Biochemist: The target is an Anopheles EGF-like domain-containing protein: MFKLAVFGIVLAIISHSDAQCPDNPCGIQASCRLNSAGIPVCSCPFGYLGDPFKECVRPECVSDGDCTEFQGCRKGKCVDPCIYSCGTNAACSTKHHVPVCYCPEGSTGSPFERCDPL

The starting antibody Fv, numbered sequentially along each chain, is: VH: EVQLVQSGAEVKKPGSSVKVSCKASGGNFRNSIISWVRQAPGQGLEWMGGIIPIWDTTNYAQKFQGRVTITADESTSTAYMELSSLRSEDTAVYYCARADAIQDTYMIWGQGTLVTVSS VL: NFMLTQPHSVSESPGKTVTISCTRSSGSIGDGDIYWYQQRPGSAPTTVIYRNSKRASGVPDRFSGSIDSSSNSASLTISGLKTEDEADYYCQSKDFPANEIVFGGGTKLTVL

Folding the sequences together gives this model.
Amino acid sequence: MFKLAVFGIVLAIISHSDAQCPDNPCGIQASCRLNSAGIPVCSCPFGYLGDPFKECVRPECVSDGDCTEFQGCRKGKCVDPCIYSCGTNAACSTKHHVPVCYCPEGSTGSPFERCDPL
Amino acid sequence: EVQLVQSGAEVKKPGSSVKVSCKASGGNFRNSIISWVRQAPGQGLEWMGGIIPIWDTTNYAQKFQGRVTITADESTSTAYMELSSLRSEDTAVYYCARADAIQDTYMIWGQGTLVTVSS
Amino acid sequence: NFMLTQPHSVSESPGKTVTISCTRSSGSIGDGDIYWYQQRPGSAPTTVIYRNSKRASGVPDRFSGSIDSSSNSASLTISGLKTEDEADYYCQSKDFPANEIVFGGGTKLTVL
């Protein structure tokens, strides 16, 4: 129900505000808003994660405790942090959701940066 | 079994603020989405916003943007909703509700907190 | 932004079946899951249906939910109506583009 003539500007704004992003470029279950330059900005809405240009879904995890002890929670997914944590030529194992980097037998160095032959 | 217990009723003057608490028990607070919903006398349900406590991530309804602040304290398993610049039309019962952020289940509701704004 | 429209009131006799509609004003009803809440006078809401058609724990199987794409609506159906079903009923969905939760206006069910 519209209230008549309280503020003409308010009624006009309300009447024309139903198009948040024309030709919504965003993905499934994504949110869209216009920035100050009038350009669409896609994001995953509250409680959803993913690629806002393709699809947003509910997360697999919100904290490490939602994953096995060999995985950590990163951006809503349970992943083995050994994929991205240790340095060149280092070995890795994951315990209690965190990576343990070490230089393998016959090498030495900083396992988070690099291991070199002895 | 998740239970939500809210703070007691409040009487406030126009222009002041109110802060309602919502304490969760019997569930995993870290995996929660806590929503705040109000209901004016004789009226329907109106969503105000929510928080995911472990990420300290909030979302506010556009109508309340700038007047509502939602926070959480993981150590006490308590969420808070503060509404500022109160006016008589803010007289309502304020509910918190909890859903799991991972398992797509349903909301469990608190008992409600009556906030009366009058001169 | 869309609205969810419900009838203001419905009434029916004990033992009969009632259907409460929830019509989405724009976009598709299927774009977001539908939730249904029951609220008895003086009490907090409780969930009866989630994810369109699933019953919450302890909810009798005489409560059911459905989606109808052709009318762009959801329905809550209560069969074998009992006097204890007398309550207000609200539907709810998520507006993904706007990133907001939307409630229907509510339906008062009277059991005569």
């Amino acid at each position: 129900m519209f209230k008549l003539a309280v503020f003409g500007i308010v009624l006009a704004i309300i009447s024309h505000s139903d198009a948040q992003c024309p030709d919504n470029p965003c993905g499934i279950q994504a949110s869209c808003r216009l920035n100050s330059a009038g350009i669409p900005v896609c994001s995953c809405p509250f409680g959803y994660l993913g690629d806002p240009f393709k699809e947003c879904v509910r997360p697999e995890c919100v904290s490490d405790g939602d994953c096995t002890e060999f995985q950590g929670c990163r951006k809503g997914k349970c992943v083995d942090p050994c994929i991205y944590s240790c340095g060149t030529n280092a070995a890795c194992s994951t315990k209690h959701h965190v990576p343990v980097c070490y230089c393998p037998e016959g090498s030495t160095g900083s396992p988070f940066e690099r291991c070199d032959p002895l | 079994e998740v239970q939500l217990v809210q703070s007691g009723a409040e009487v406030k003057k126009p222009g002041s603020s109110v802060k309602v608490s919502c304490k969760a028990s019997g569930g995993n607070f870290r995996n929660s989405i806590i929503s705040w919903v109000r209901q004016a006398p004789g009226q329907g349900l109106e969503w105000m916003g929510g928080i995911i406590p472990i990420w300290d991530t909030t979302n506010y309804a556009q109508k309340f943007q700038g007047r509502v602040t939602i926070t959480a304290d993981e150590s006490t398993s308590t969420a808070y909703m503060e509404l500022s610049s109160l006016r008589s039309e803010d007289t309502a019962v304020y509910y918190c509700a909890r859903a799991d952020a991972i398992q797509d289940t349903y909301m469990i509701w608190g008992q409600g907190t009556l906030v009366t704004v009058s001169s | 932004n869309f609205m969810l429209t419900q009838p203001h009131s419905v009434s029916e006799s004990p033992g009969k079946t009632v259907t409460i509609s929830c019509t989405r004003s724009s976009g598709s009803i299927g774009d977001g899951d539908i939730y249904w809440y029951q609220q008895r006078p003086g009490s907090a809401p409780t969930t009866v249906i989630y994810r369109n058609s699933k019953r919450a724990s302890g909810v009798p199987d005489r409560f059911s939910g459905s989606i109808d794409s052709s009318s762009n609506s959801a329905s809550l159906t209560i069969s074998g109506l009992k006097t204890e079903d007398e309550a207000d009923y609200y539907c709810q969905s998520k507006d993904f583009p706007a990133n907001e939760i939307v409630f229907g206006g509510g339906t008062k069910l009277t059991v005569l």

Structural biologist: All the structures and binding effects we discuss are computed, not measured.

Biochemist: Heavy-chain W55 in CDR-H2 rests against target L49, P59 and V62, and hydrogen-bonds to the V62 backbone. Is W55→M likely to strengthen binding?

Structural biologist: No, it is predicted to weaken it severely. The mutant has no reliable pose, so its contacts are unknown. Methionine presumably cannot replace the broad indole ring.

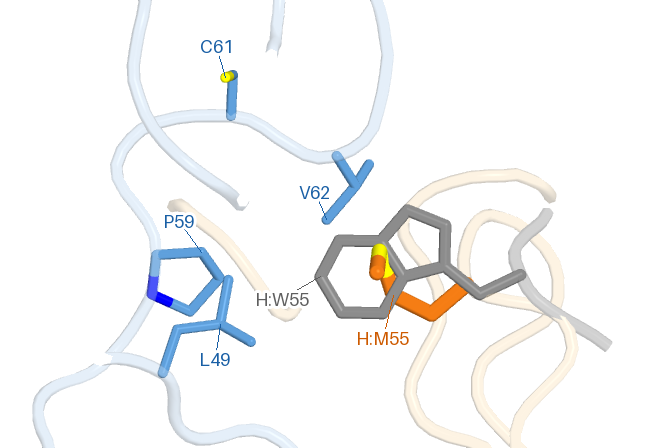
Heavy-chain W55→M is overlaid on the earlier pose near target L49, P59, C61 and V62, with the old side chain gray, the new orange and target residues blue. Each close-up shows one of several predicted models, with close polar atoms joined by dashes; the text counts only contacts that most of the models share.

Biochemist: Heavy-chain N31 in CDR-H1 touches target V62 and hydrogen-bonds to D66. How would N31→K fare against the current lead?

Structural biologist: It is predicted to do better, and becomes the current lead. Lysine still touches target V62, hydrogen-bonds to S63 and forms a salt bridge with D66, though heavy-chain D104 loses target R58. Pairing opposite charges may help in this setting.

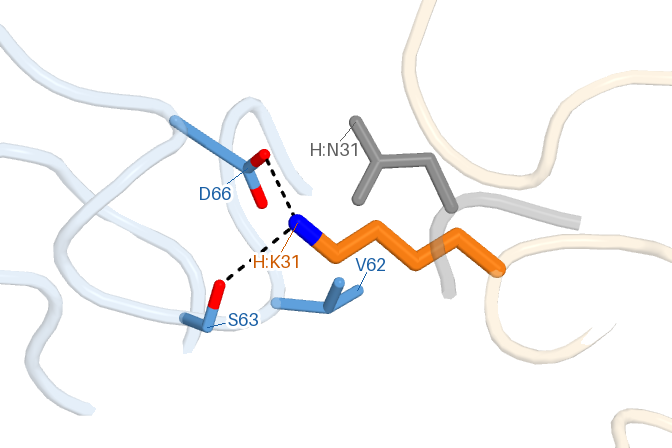
Heavy-chain N31→K is shown with target V62, S63 and D66.

Biochemist: Heavy-chain I102 in CDR-H3 lies along target P59, E60, C61, V62 and D66. Should I worry that I102→L might wreck binding?

Structural biologist: No, predicted binding is about the same, so the lead stands. Leucine loses target E60 but keeps the rest, suggesting that either branching pattern fits.

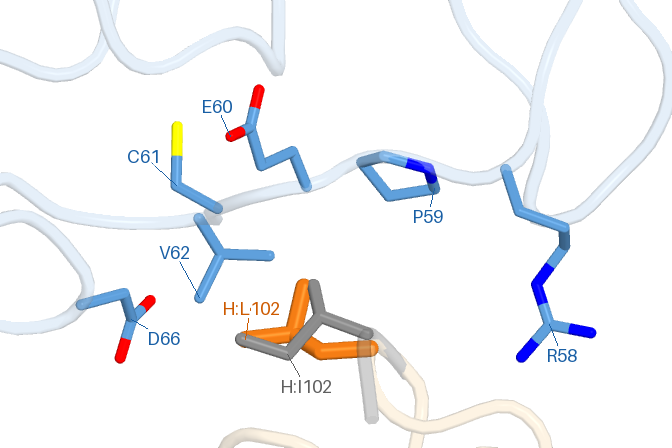
Heavy-chain I102→L is shown with target R58 through V62, and D66.

Biochemist: Light-chain N99 in CDR-L3 touches target P45 and hydrogen-bonds to the F46 backbone. Does N99→D improve complementarity?

Structural biologist: Yes, modelled binding improves, and the swap is kept. The contacts are unchanged, so they don't explain the gain. Possibly the similarly shaped but charged aspartate accepts a stronger hydrogen bond.

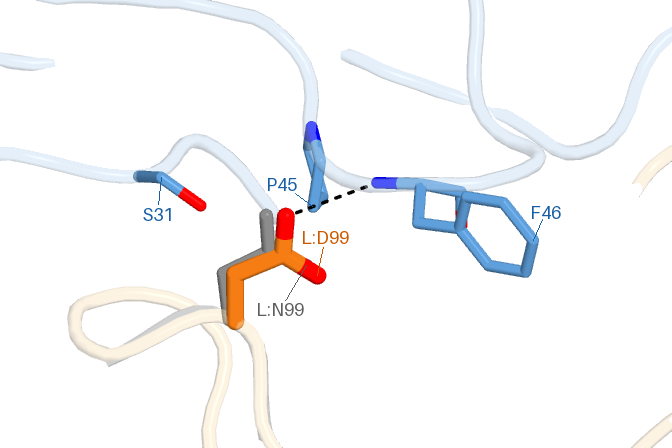
Light-chain N99→D is shown with target S31, P45 and F46.

Biochemist: Light-chain A98 in CDR-L3 makes no consistent target contact. Is A98→H likely to strengthen binding?

Structural biologist: No, it is predicted to be neutral, and alanine stays. Histidine reaches target Q20, but that contact apparently adds little.

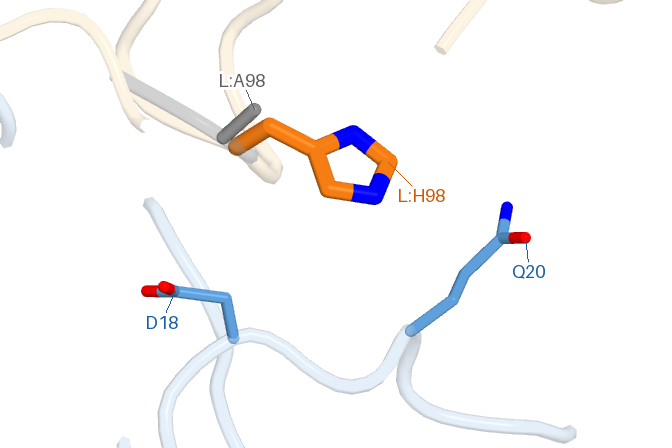
Light-chain A98→H is shown with target D18 and Q20.

Biochemist: Heavy-chain G50 in CDR-H2 only grazes target F46. Were the binder to carry G50→M, how would it compare?

Structural biologist: Far worse than the current lead, in the prediction. Methionine and heavy-chain T57 now meet target F46, while heavy-chain I33 loses it. The added bulk may push the ring out of its preferred seat.

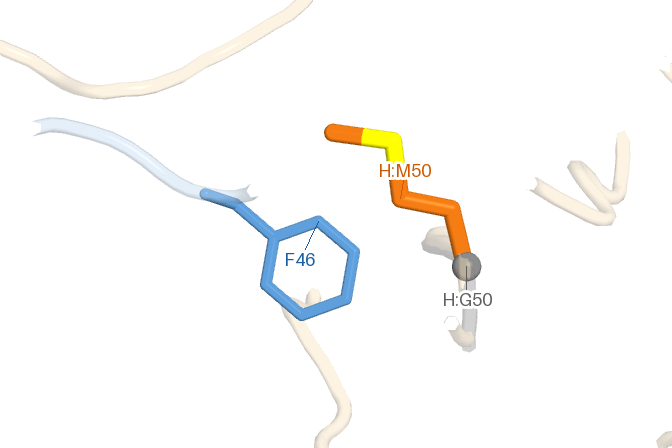
Heavy-chain G50→M is shown with target F46.

Biochemist: Heavy-chain N59 in CDR-H2 sits against target F46. I'm worried N59→R might ruin binding. Should I be?

Structural biologist: No, it is expected to leave binding alone, and the lead is unchanged. Arginine keeps target F46, and heavy-chain T57 joins in. The contact seems not to require asparagine's amide.

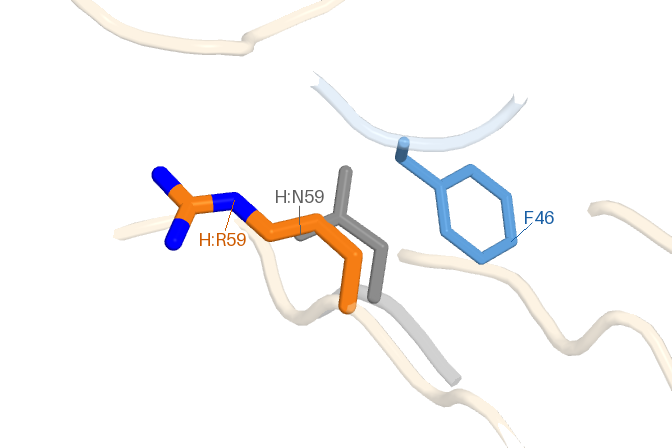
Heavy-chain N59→R is shown with target F46.

Biochemist: Back at heavy-chain G50, with its glancing contact to target F46, does G50→P improve the fit?

Structural biologist: No, computed binding worsens, so glycine stays. Proline contacts target F46, and again heavy-chain I33 loses it. Crowding is a plausible shared cause, and proline may also strain the backbone.

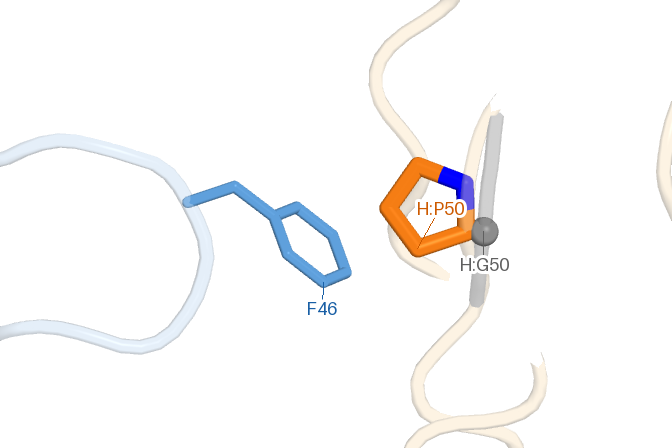
Heavy-chain G50→P is shown with target F46, the earlier binder overlaid on the new pose.

Biochemist: Light-chain F96 in CDR-L3 nestles against target Q29, P45 and Y48, and its backbone hydrogen-bonds to S31. Is F96→R likely to tighten binding?

Structural biologist: No, predicted binding is much weaker, and the swap is dropped. No dependable pose emerges. I infer that this proline and tyrosine patch suits an aromatic ring better than a flexible, charged chain.

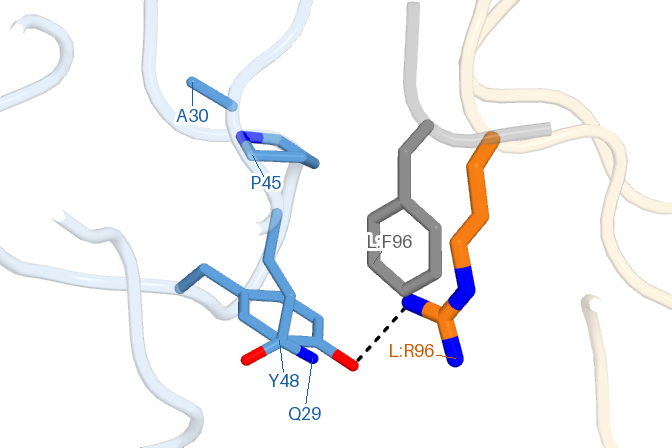
Light-chain F96→R is shown with target Q29, A30, P45 and Y48.

Biochemist: Heavy-chain N59 still touches target F46. How would N59→E fare?

Structural biologist: It is predicted to be on par with the current lead, which stays. Glutamate also touches target F46. With both charges tolerated, charge probably matters little here.

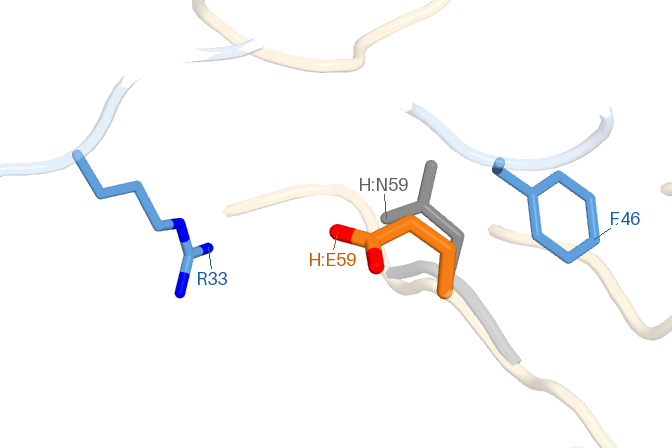
Heavy-chain N59→E is shown with target R33 and F46, the earlier binder overlaid on the new pose.

Biochemist: Heavy-chain A101 in CDR-H3 hydrogen-bonds through its backbone to target R58. Should I worry about A101→L?

Structural biologist: No, it is predicted to enhance binding, and this mutant becomes the current lead. Leucine keeps that bond and reaches target P59, although heavy-chain K31 loses its bond to target S63. Covering the nonpolar proline ring probably accounts for the gain.

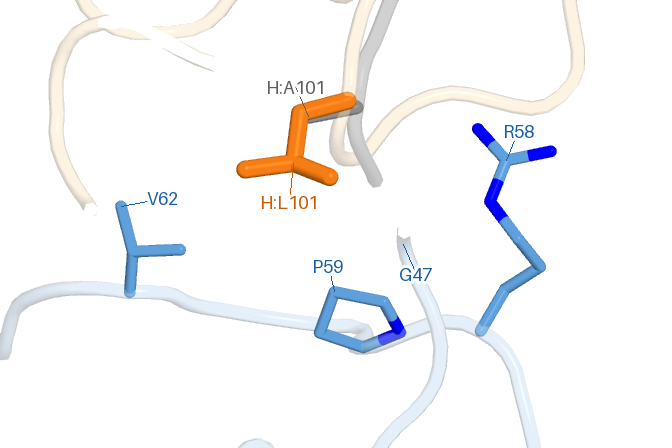
Heavy-chain A101→L is shown with target G47, R58, P59 and V62.

Biochemist: Heavy-chain I102 now contacts target E60, C61, V62 and D66. Does I102→V improve complementarity?

Structural biologist: No, modelled binding is essentially unchanged, and isoleucine stays. The shorter valine loses target D66, while heavy-chain K31 regains target S63 and heavy-chain L101 reaches target V62. These shifts may cancel out.

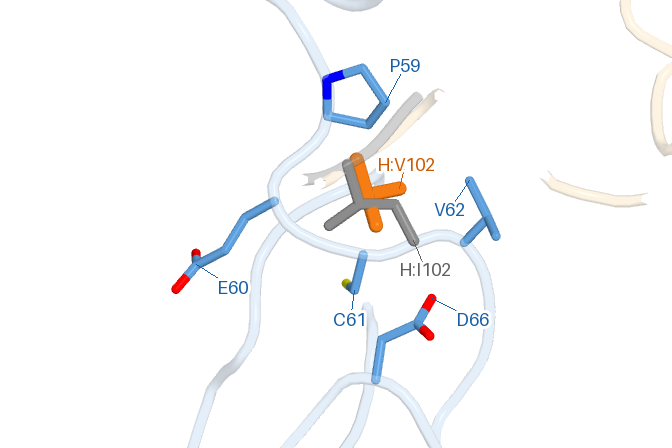
Heavy-chain I102→V is shown with target P59 through V62, and D66.

Biochemist: Light-chain D99 touches target P45 and bonds to the F46 backbone. Is D99→T likely to strengthen binding?

Structural biologist: No, a large loss is predicted, so aspartate stays. Threonine makes no lasting contact. Light-chain K94 loses target P45 and Y48, and heavy-chain W55 loses target P59, though light-chain P97 gains target S31. Threonine probably cannot reach the backbone as aspartate and asparagine do, loosening the surrounding interface.

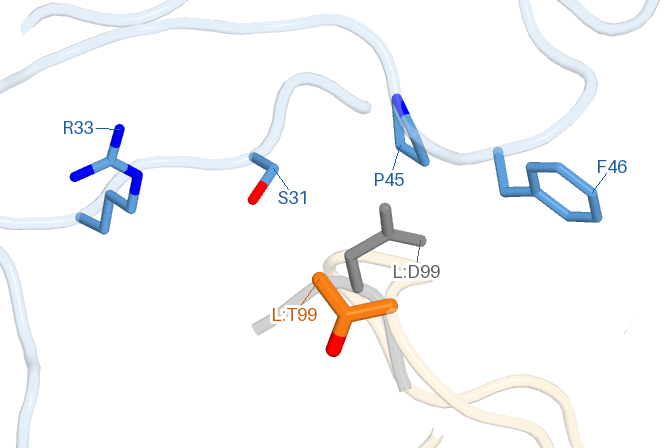
Light-chain D99→T is shown with target S31, R33, P45 and F46.

Biochemist: With heavy-chain I102 against target E60, C61, V62 and D66, how would I102→H compare?

Structural biologist: About level with the current lead in the prediction, so it isn't kept. Histidine holds those contacts and adds target P59. Heavy-chain K31 and L101 gain target S63 and V62 respectively, while heavy-chain I33 and W55 lose target F46 and V62. The position appears to accommodate varied shapes.

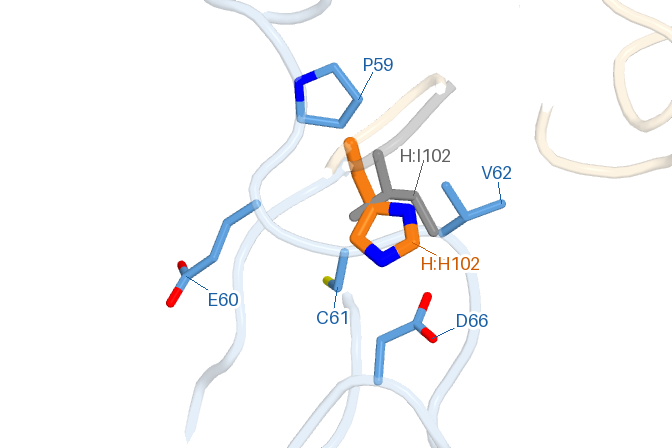
Heavy-chain I102→H is shown with target P59 through V62, and D66.

Biochemist: Heavy-chain K31 touches target V62 and forms a salt bridge with D66. I'm worried K31→N might wreck binding. Should I be?

Structural biologist: No, predicted binding hardly moves, and lysine stays. Asparagine loses the bridge and only brushes target V62. Heavy-chain L101 gains that valine as heavy-chain W55 loses it, and heavy-chain I102 gains target P59. Lysine's earlier advantage may therefore depend on the rest of the binder.

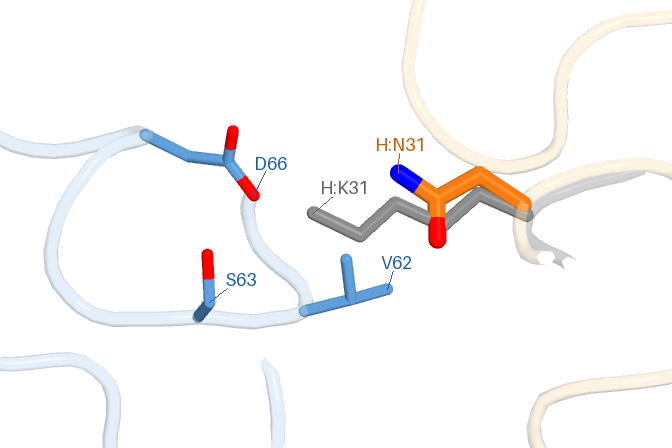
Heavy-chain K31→N is shown with target V62, S63 and D66.

Biochemist: Which mutant ranks best overall?

Structural biologist: The one combining heavy-chain N31→K/A101→L with light-chain N99→D. It is predicted to bind far better than the start, with moderate confidence in its interface: VH: EVQLVQSGAEVKKPGSSVKVSCKASGGNFRKSIISWVRQAPGQGLEWMGGIIPIWDTTNYAQKFQGRVTITADESTSTAYMELSSLRSEDTAVYYCARADLIQDTYMIWGQGTLVTVSS VL: NFMLTQPHSVSESPGKTVTISCTRSSGSIGDGDIYWYQQRPGSAPTTVIYRNSKRASGVPDRFSGSIDSSSNSASLTISGLKTEDEADYYCQSKDFPADEIVFGGGTKLTVL

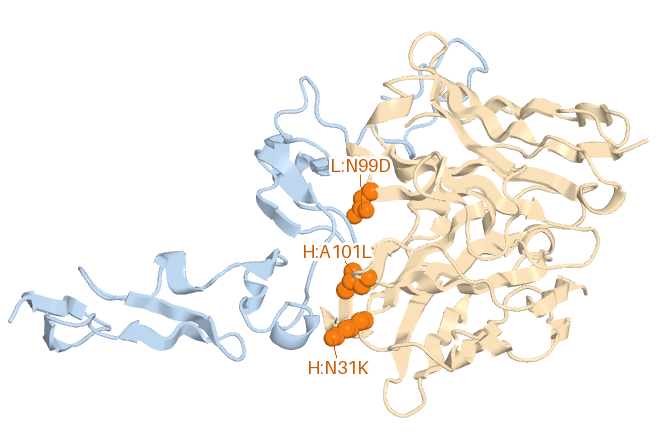
The whole final complex shows the target in pale blue, the binder in pale orange and the side chains that differ from the start as orange spheres.

Biochemist: So what does this target want from a binder?

Structural biologist: The predictions favor aromatic rings on two target loop patches: heavy-chain W55 against target L49, P59 and V62, and light-chain F96 against target Q29, P45 and Y48. They favor an acceptor that reaches the target F46 backbone from light-chain 99, preferably aspartate, and leucine at heavy-chain 101 to cover target P59. Lysine at heavy-chain 31 complements target D66 but appears dispensable in the best mutant, and heavy-chain 59 and 102 tolerate every swap tried. The predictions argue against filling the space beside target F46 at heavy-chain G50, and against methionine at heavy-chain 55, arginine at light-chain 96 or threonine at light-chain 99.